# Nanobody variants against a Bacteroidota glutaminyl-tRNA synthetase

The target was a protein annotated as glutaminyl-tRNA synthetase from Bacteroidota, and the sequence used may represent only one domain. Its binding site lay across several β-strands and the loops beside them.

Target sequence: MKQLLLIFSLALAGTASAQQKVAPDSLRTVEAACGQCRFGLPGKGCDLAVRFGGKAYFVDGTSIDKHGDAHAADGFCKAVRQARVKGSVVDGRFKATHFEVLPAVKKS

Starting nanobody (VHH, 116 residues): EVQLVESGGGLVQPGRSLTLSCAASGFTSSINFMGWYRQAPGKQRELVAAIYKGDIEYADSVKGRFTISRDNAKNSIYLQMNSLRPEDTALYYCAADDPSEGFLYWGQGTQVTVSS

The predicted pose of the binder on its target:
């Protein structure tokens, strides 16, 4: 009886995209850009950083050059992008285990 | 053409509730990301809530007060805002991606003002 109710509930959720999950705290949508250029972080150069909760952190686990041409119009030196990330802040740096850049903003 | 249209903003007293709606049209592929952002005058735009491939995320400042939901049949998302505070006053924007076009799109925004 109870097992059939679970199967039946999944069948009713056959509209597939009506069910919404609450994600674990490990994945989040953050801003990503050159930390020095866009977020006011110290130092010279153009190093990948993320910003969330009003604070910015340089990123370990990936690099700015792995995510396209940083100097393009939509690149991290010129624009702030949205990114889906997993990781934690350790010693003032964001240690990324997942880093996915969302598409660049289309001006409407 | 891609359009995101927000609605449901207004002037409300603290402690009251509002529901925002965002209708998406003209997208050529399945939307992976839909979310609500807000921007108060003189402040950075911030994420409020999002759905990414079924996973839900909330800003810490709204957890327990706001609920995001999605109606895939209408290609729409909603933001239920309860226990509103003056600091929730902002222009609220809907955002969504079109993976096949390679862009993230923004709506024009709907104003929420929480004031006595």
């Amino acid at each position: 009886m109870k097992q059939l109710l679970l199967i039946f509930s999944l069948a009713l959720a056959g509209t597939a995209s009506a069910q919404q999950k609450v994600a674990p705290d490990s994945l989040r949508t953050v801003e990503a850009a050159c930390g020095q250029c866009r977020f006011g972080l110290p130092g010279k150069g153009c190093d990948l950083a993320v910003r969330f909760g009003g604070k910015a952190y340089f990123v370990d686990g990936t690099s700015i050059d792995k995510h396209g041409d940083a100097h393009a119009a939509d690149g991290f030196c010129k624009a702030v992008r949205q990114a889906r990330v997993k990781g934690s802040v350790v010693d003032g740096r964001f240690k990324a285990t997942h880093f996915e850049v969302l598409p660049a903003v289309k001006k409407s | 053409e891609v359009q995101l249209v927000e609605s449901g903003g207004g002037l409300v007293q603290p402690g009251r509730s509002l529901t925002l709606s965002c209708a998406a049209s003209g997208f050529t592929s399945s939307i992976n990301f839909m979310g609500w952002y807000r921007q108060a005058p003189g402040k950075q735009r911030e994420l409020v809530a999002a759905i990414y491939k079924g996973d839900i995320e909330y800003a810490d400042s709204v957890k327990g007060r706001f609920t995001i939901s999605r109606d895939n049949a209408k290609n729409s998302i909603y933001l239920q805002m309860n226990s509103l505070r003056p600091e929730d006053t902002a222009l609220y924007y809907c955002a969504a991606d079109d993976p096949s076009e390679g862009f993230l799109y923004w709506g024009q925004g709907t104003q929420v003002t929480v004031s006595s």

All structures and effects on binding were computed, not measured. Numbering runs sequentially along each chain and follows no antibody scheme. Residues belong to the binder unless labelled as the target's.

In the starting model, F33 of CDR1 rested on target T29 and L102, while Y52 and E57 of CDR2 made polar contacts with the strands. CDR3 ran alongside the target loop from P103 to K106. From the framework, Y37, Q44, L47 and W106 met target Q82, R51, T29 and V105, respectively.

## CDR3 and the middle of CDR2

The first variant combined D55W in CDR2 with G102N and L104F in CDR3, and predicted binding went up. D55 had only grazed target L27 and R84, whereas the broad tryptophan ring lay against target K21, V22 and A23. Framework K63 also gained a salt bridge to target D25.

F104 kept the leucine's contacts with target Q82 and V105 and added target P103. Its backbone remained hydrogen-bonded to target A104, though no longer to target K106. N102, like the glycine before it, made little contact. The added aromatic surface plausibly explained the gain, but no change was tested alone. All three were carried forward as the running best.

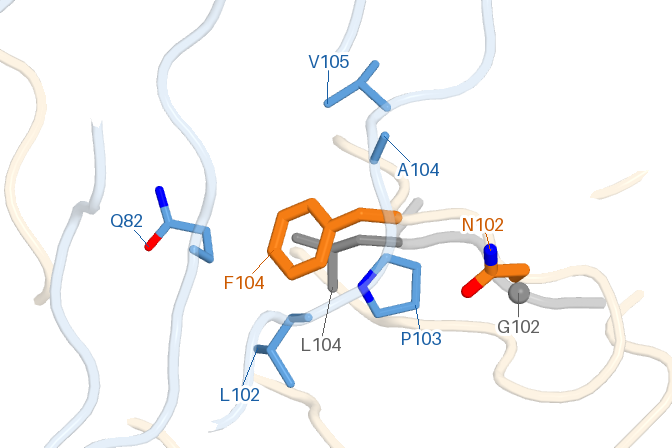
L104F and G102N beside target Q82, P103, A104 and V105, with old side chains in gray, new ones in orange and target residues in blue. Dashes in these pictures mark polar contacts in a single prediction; the text goes by what most predictions agree on, which may be fewer bonds.

Carrying F103E and F104L in CDR3, the binder was predicted to bind far worse than the running best. F103 had lain against target K106, and F104 against target Q82, P103 and V105. The variant could not be placed reliably, so its contacts were unknown. Glutamate might seem a natural partner for lysine, but a ring can cover the lysine's hydrocarbon stem, and that packing may have mattered more than charge.

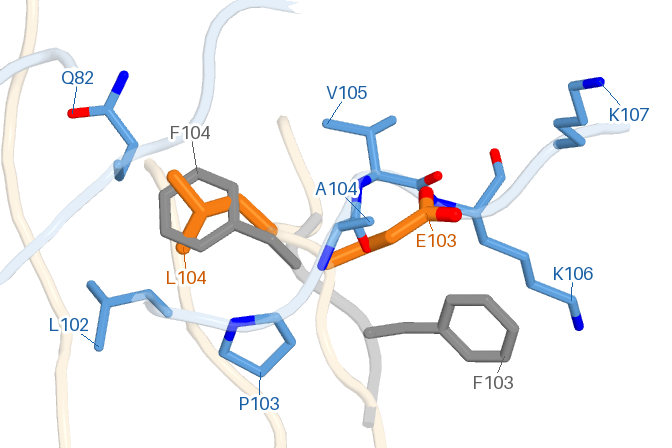
F103E and F104L, overlaid on the earlier design's pose, near target Q82, V105 and K106.

Applied to the same positions, F103K and F104Y were predicted to be highly detrimental. No dependable model of the complex emerged. Lysine would put a positive charge near target K106, and tyrosine would add a hydroxyl needing room and a partner near target Q82 and V105. Either could have been responsible.

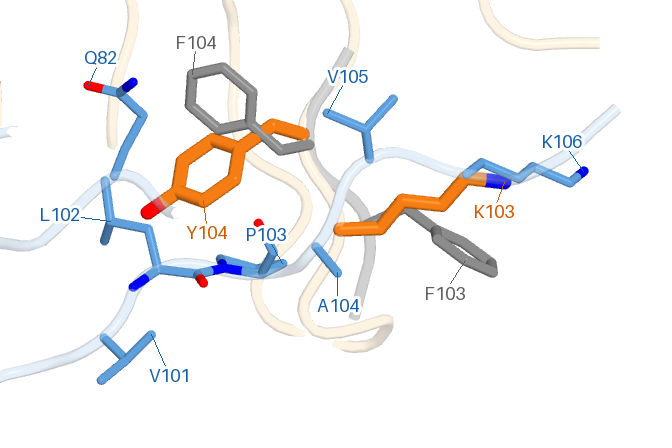
F103K and F104Y, overlaid on the earlier design's pose, near target Q82, V105 and K106.

With E57Q in CDR2 and F104L in CDR3, predicted binding fell sharply. E57 had packed against target R28 and T29, hydrogen-bonded to the backbone and side chain of that threonine, and formed a salt bridge with target R84. Glutamine has a similar shape but lacks the charge for such a bridge. That loss was a plausible cause, although the ring at 104 was also removed and the variant's position on the target was uncertain.

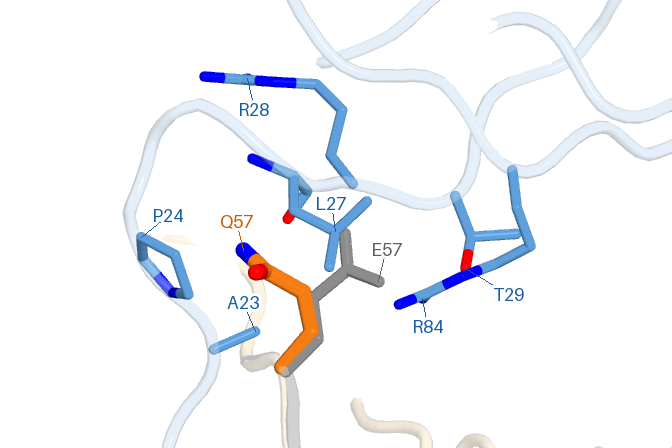
E57Q, overlaid on the earlier design's pose, near target R28, T29 and R84.

## CDR2 and the neighbouring loops

Carrying G54A in CDR2 and D97T in CDR3, the binder was expected to bind better than the running best. G54 had only brushed target K21, but A54 formed a backbone hydrogen bond with it. Alanine is less flexible than glycine and may have steadied the turn. T97 rested on target P103 as the aspartate had, offering the proline an uncharged neighbour.

Elsewhere, W55 extended its packing to target P24 and L27, while F104 regained the backbone bond to target K106 and lost its packing against target P103. Both changes were kept, with their separate contributions unresolved.

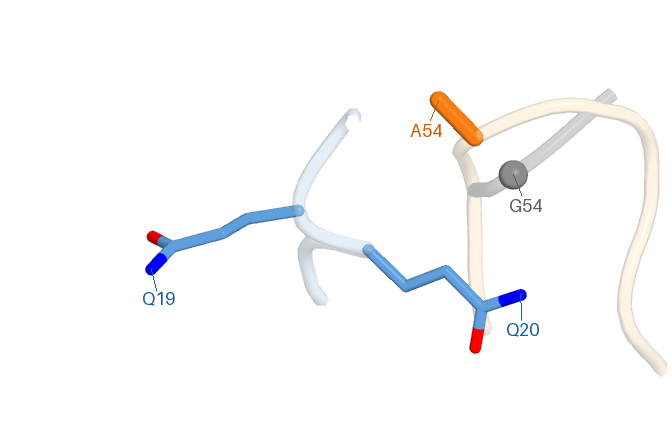
G54A beside target Q19 and Q20.

Applied to this binder, I31P in CDR1 and A54E in CDR2 were predicted to be beneficial. Neither residue at 31 made lasting contact with the target, and E54 kept the same backbone bond to target K21. The contacts therefore did not explain the gain. Both changes entered the running best.

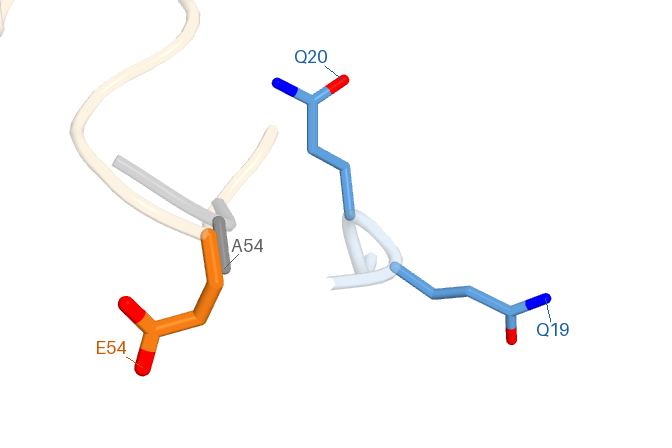
A54E beside target Q19 and Q20.

With Y52N and I56S in CDR2, computed binding dropped steeply. Y52 had packed against target R84 and E100 and hydrogen-bonded to the latter. I56 had touched target Q20 while its backbone paired with target K21 and A23. The variant had no trustworthy placement, but both replacements were smaller, and asparagine probably could not span the surface that tyrosine had covered.

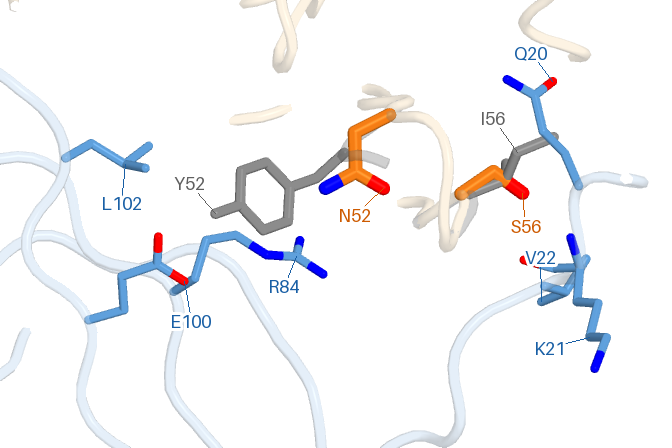
Y52N and I56S, overlaid on the earlier design's pose, near target Q20, K21, R84 and E100.

## The target loops facing CDR2 and CDR3

Carrying F103D and F104T, the binder was predicted to bind far worse than the running best. In that design, F103 covered target K106, and F104 sat among target Q82, L102 and V105. Short, polar side chains would supply much less nonpolar surface to this loop. This remained an inference, since the new complex could not be modelled with confidence.

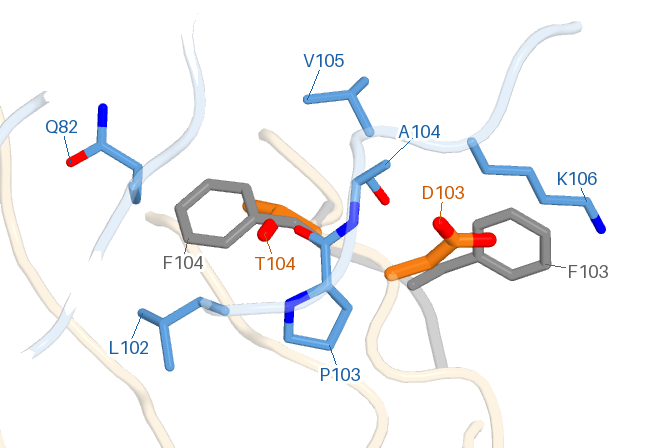
F103D and F104T, overlaid on the earlier design's pose, near target Q82, L102, V105 and K106.

Applied to CDR2, I51Y and I56E were predicted to be roughly neutral. Y51 packed against target Q20, which I51 had scarcely reached. E56 exchanged packing on target Q20 for target V22 and preserved the backbone bonds to target K21 and A23. Such bonds need no particular side chain, which may explain why a charge was tolerated. The changes were not kept.

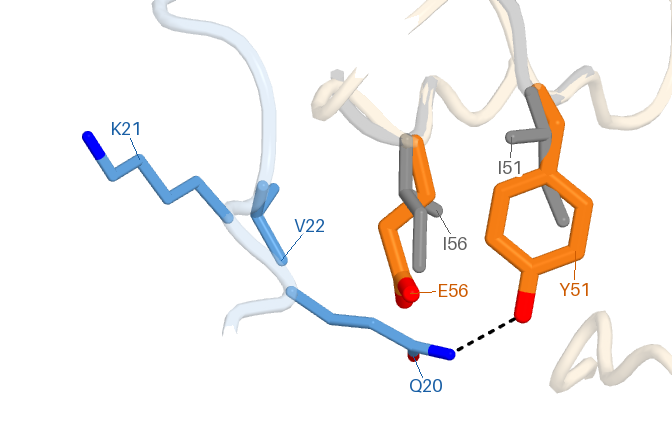
I51Y and I56E beside target Q20, K21 and V22.

With N102G and F104L in CDR3, predicted binding went down. N102 had by now settled against target P103, which glycine only skimmed. L104 retained packing on target V105 and the backbone bond to target A104, but lost packing on target Q82 and L102 and the bond to target K106. Leucine thus appeared to fill this site less completely than phenylalanine.

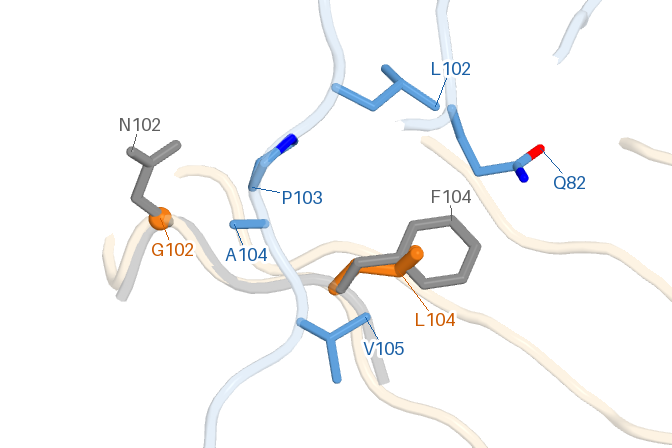
N102G and F104L beside target Q82, L102, P103 and V105.

Carrying W55E in CDR2 and N102G in CDR3, the binder was expected to bind worse than the running best. E55 formed a salt bridge with target R84 but gave up the tryptophan's packing on target K21 to P24 and L27. E54 and I56 lost their backbone bonds to target K21, I56 left target Q20, and G102 again made little contact. The new salt bridge apparently could not make up for these losses, and the tryptophan may have helped hold the target loop against CDR2.

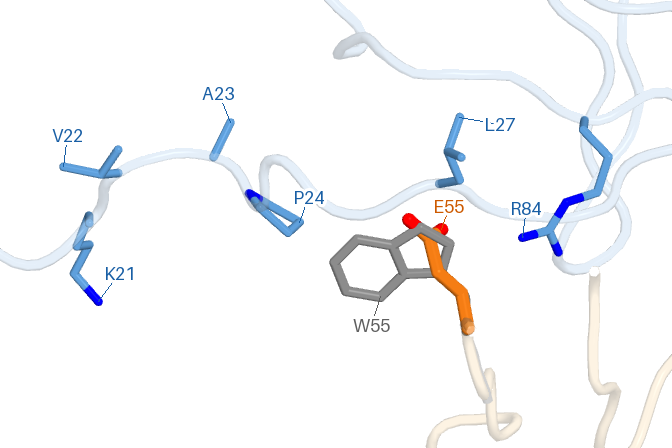
W55E beside target K21 to P24, L27 and R84.

## The strand surface and its edge

Applied together, Y52K, I56D and F104I were predicted to be strongly detrimental. No reliable binding arrangement was found. Lysine would replace the ring lying on target R84 and E100 with a flexible chain carrying the same charge as the arginine. Aspartate would shorten the side chain next to target Q20, and isoleucine would remove the ring beside target Q82 and L102. These effects could not be separated.

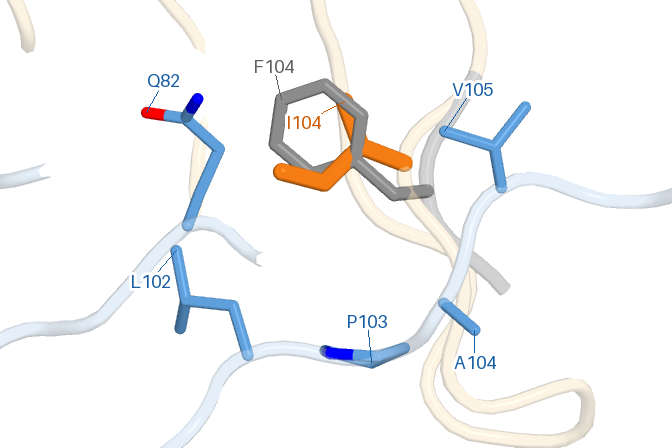
F104I, overlaid on the earlier design's pose, near target Q82, L102 and V105.

With F33Q in CDR1 and I51N in CDR2, modelled binding declined greatly. Q33 gained a hydrogen bond to target R84 but lost the phenylalanine's packing on target T29 and L102. Y52 also lost its hydrogen bond to target E100, and N102 its packing on target P103. Position 51 hardly reached target Q20 before or after, making the missing ring the likelier cause, although I51N might have disturbed the nanobody's own fold.

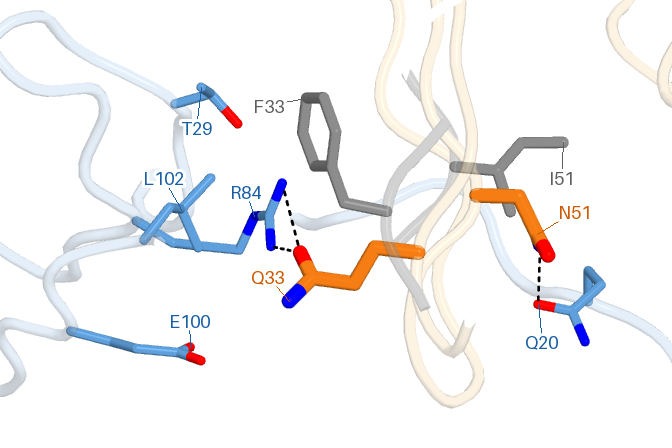
F33Q and I51N beside target Q20, T29, R84 and L102.

Carrying Y52W and E57M in CDR2, the binder was predicted to bind far worse than the running best. W52 still lay on target R84 but made no hydrogen bond to target E100. M57 packed against target L27 and R28, without the hydrogen bonds to target T29 or the salt bridge to target R84. The binder also shifted on the target, suggesting that these directional polar contacts had helped set its position.

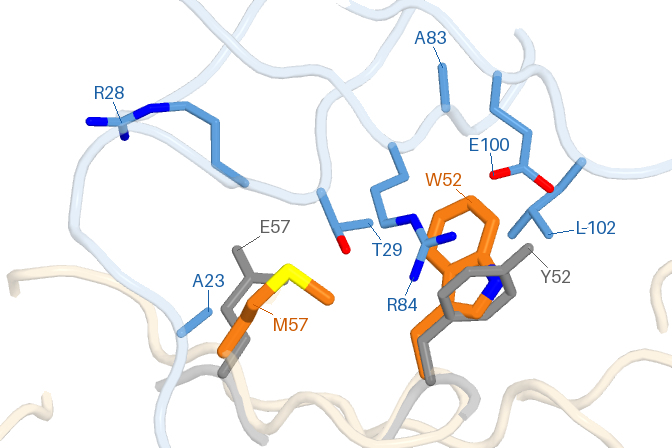
Y52W and E57M beside target R28, T29, R84 and E100.

Applied to the running best, N32D in CDR1 and F104L in CDR3 were predicted to be detrimental. Position 32 had no persistent target contact in either form. L104 again lost packing on target Q82 and L102 and the backbone bond to target K106. The same losses alongside a different companion change strengthened the case for phenylalanine, though an indirect effect of N32D remained possible.

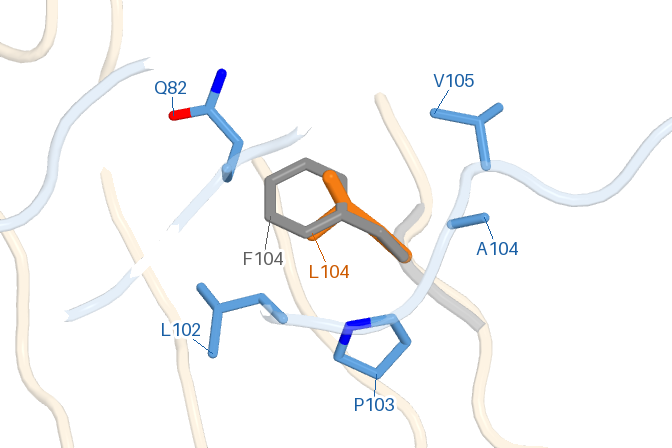
F104L beside target Q82, L102 and V105.

## CDR2 around position 56

With K53Q and I56W, predicted binding stayed about level. K53 had only brushed target Q20, and glutamine made no sustained contact. W56 packed against target Q20 and K21 and kept the backbone bonds to target K21 and A23, while E54 lost its bond to target K21. There appeared to be room for a large ring at 56, but the pair brought no net benefit and was not kept.

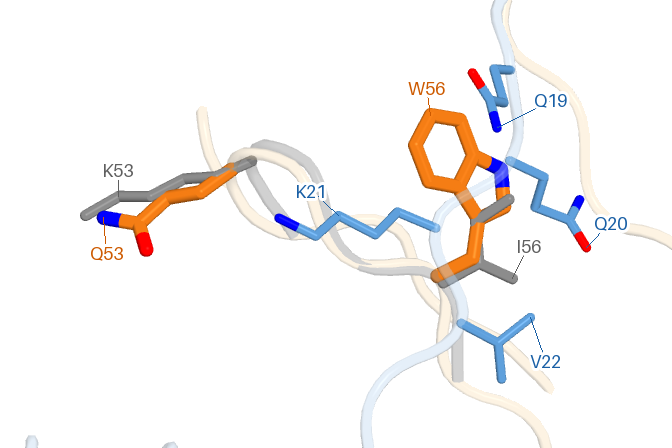
K53Q and I56W beside target Q19 to V22.

Carrying I56L and N102G, the binder was expected to bind much like the running best, which was retained. L56 preserved the backbone pairing and packed against target Q20 and K21. G102 largely lost contact with target P103, while F33 gained contact with target R84. Unless those gains concealed a cost, N102G mattered little, pointing to F104L and W55E as the main liabilities in its earlier pairings.

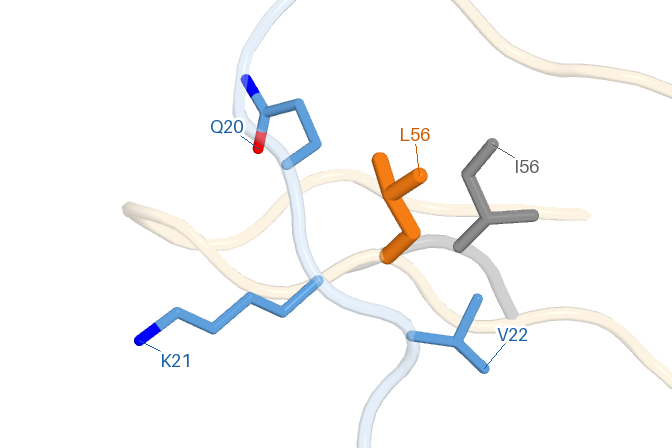
I56L beside target Q20, K21 and V22.

Applied to CDR2, W55D and I56T were predicted to weaken binding. D55 only grazed target L27, and T56 made no lasting contact, even through its backbone. The bond from E54 to target K21 and the salt bridge from K63 to target D25 also disappeared. As in the variant with W55E, loss of the tryptophan coincided with loss of nearby backbone pairing, although threonine may have contributed here.

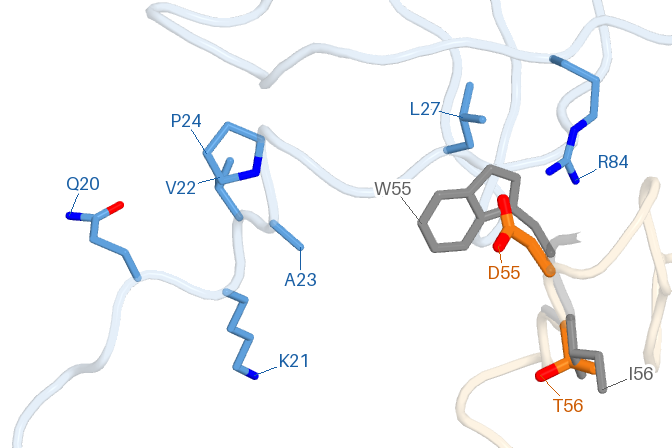
W55D and I56T beside target Q20 to P24, L27 and R84.

## The interface as a whole

The best design overall carried I31P, G54E (by way of alanine), D55W, D97T, G102N and L104F. It was predicted to bind far better than the starting nanobody, and its interface was modelled with confidence.

Final sequence: EVQLVESGGGLVQPGRSLTLSCAASGFTSSPNFMGWYRQAPGKQRELVAAIYKEWIEYADSVKGRFTISRDNAKNSIYLQMNSLRPEDTALYYCAATDPSENFFYWGQGTQVTVSS

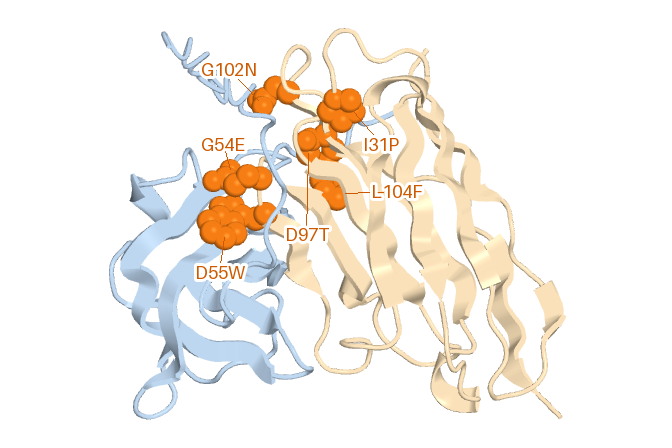
The whole final complex, with the target in pale blue, the binder in pale orange and side chains that differ from the start as orange spheres.

On the target's strands, the predictions favor aromatic packing combined with well-placed polar groups. This means phenylalanine at binder position 33 against target T29 and L102, tyrosine at 52 against target R84 and E100, and glutamate at 57 bonded to target T29 and R84.

Along the target's loops, they favor backbone pairing supported by aromatic side chains. Tryptophan at 55 covers target K21 to P24, and phenylalanines at 103 and 104 lie along target L102 to K106. Position 56 appears more permissive, accommodating glutamate, leucine or tryptophan in variants that kept its backbone bonds.

Because changes were made in groups, these preferences are inferred. Taken together, the predictions argue against small or charged replacements for the interface rings, against leucine at 104, and against removing the charge at 57. They also disfavor giving up broad aromatic packing for an isolated hydrogen bond or salt bridge.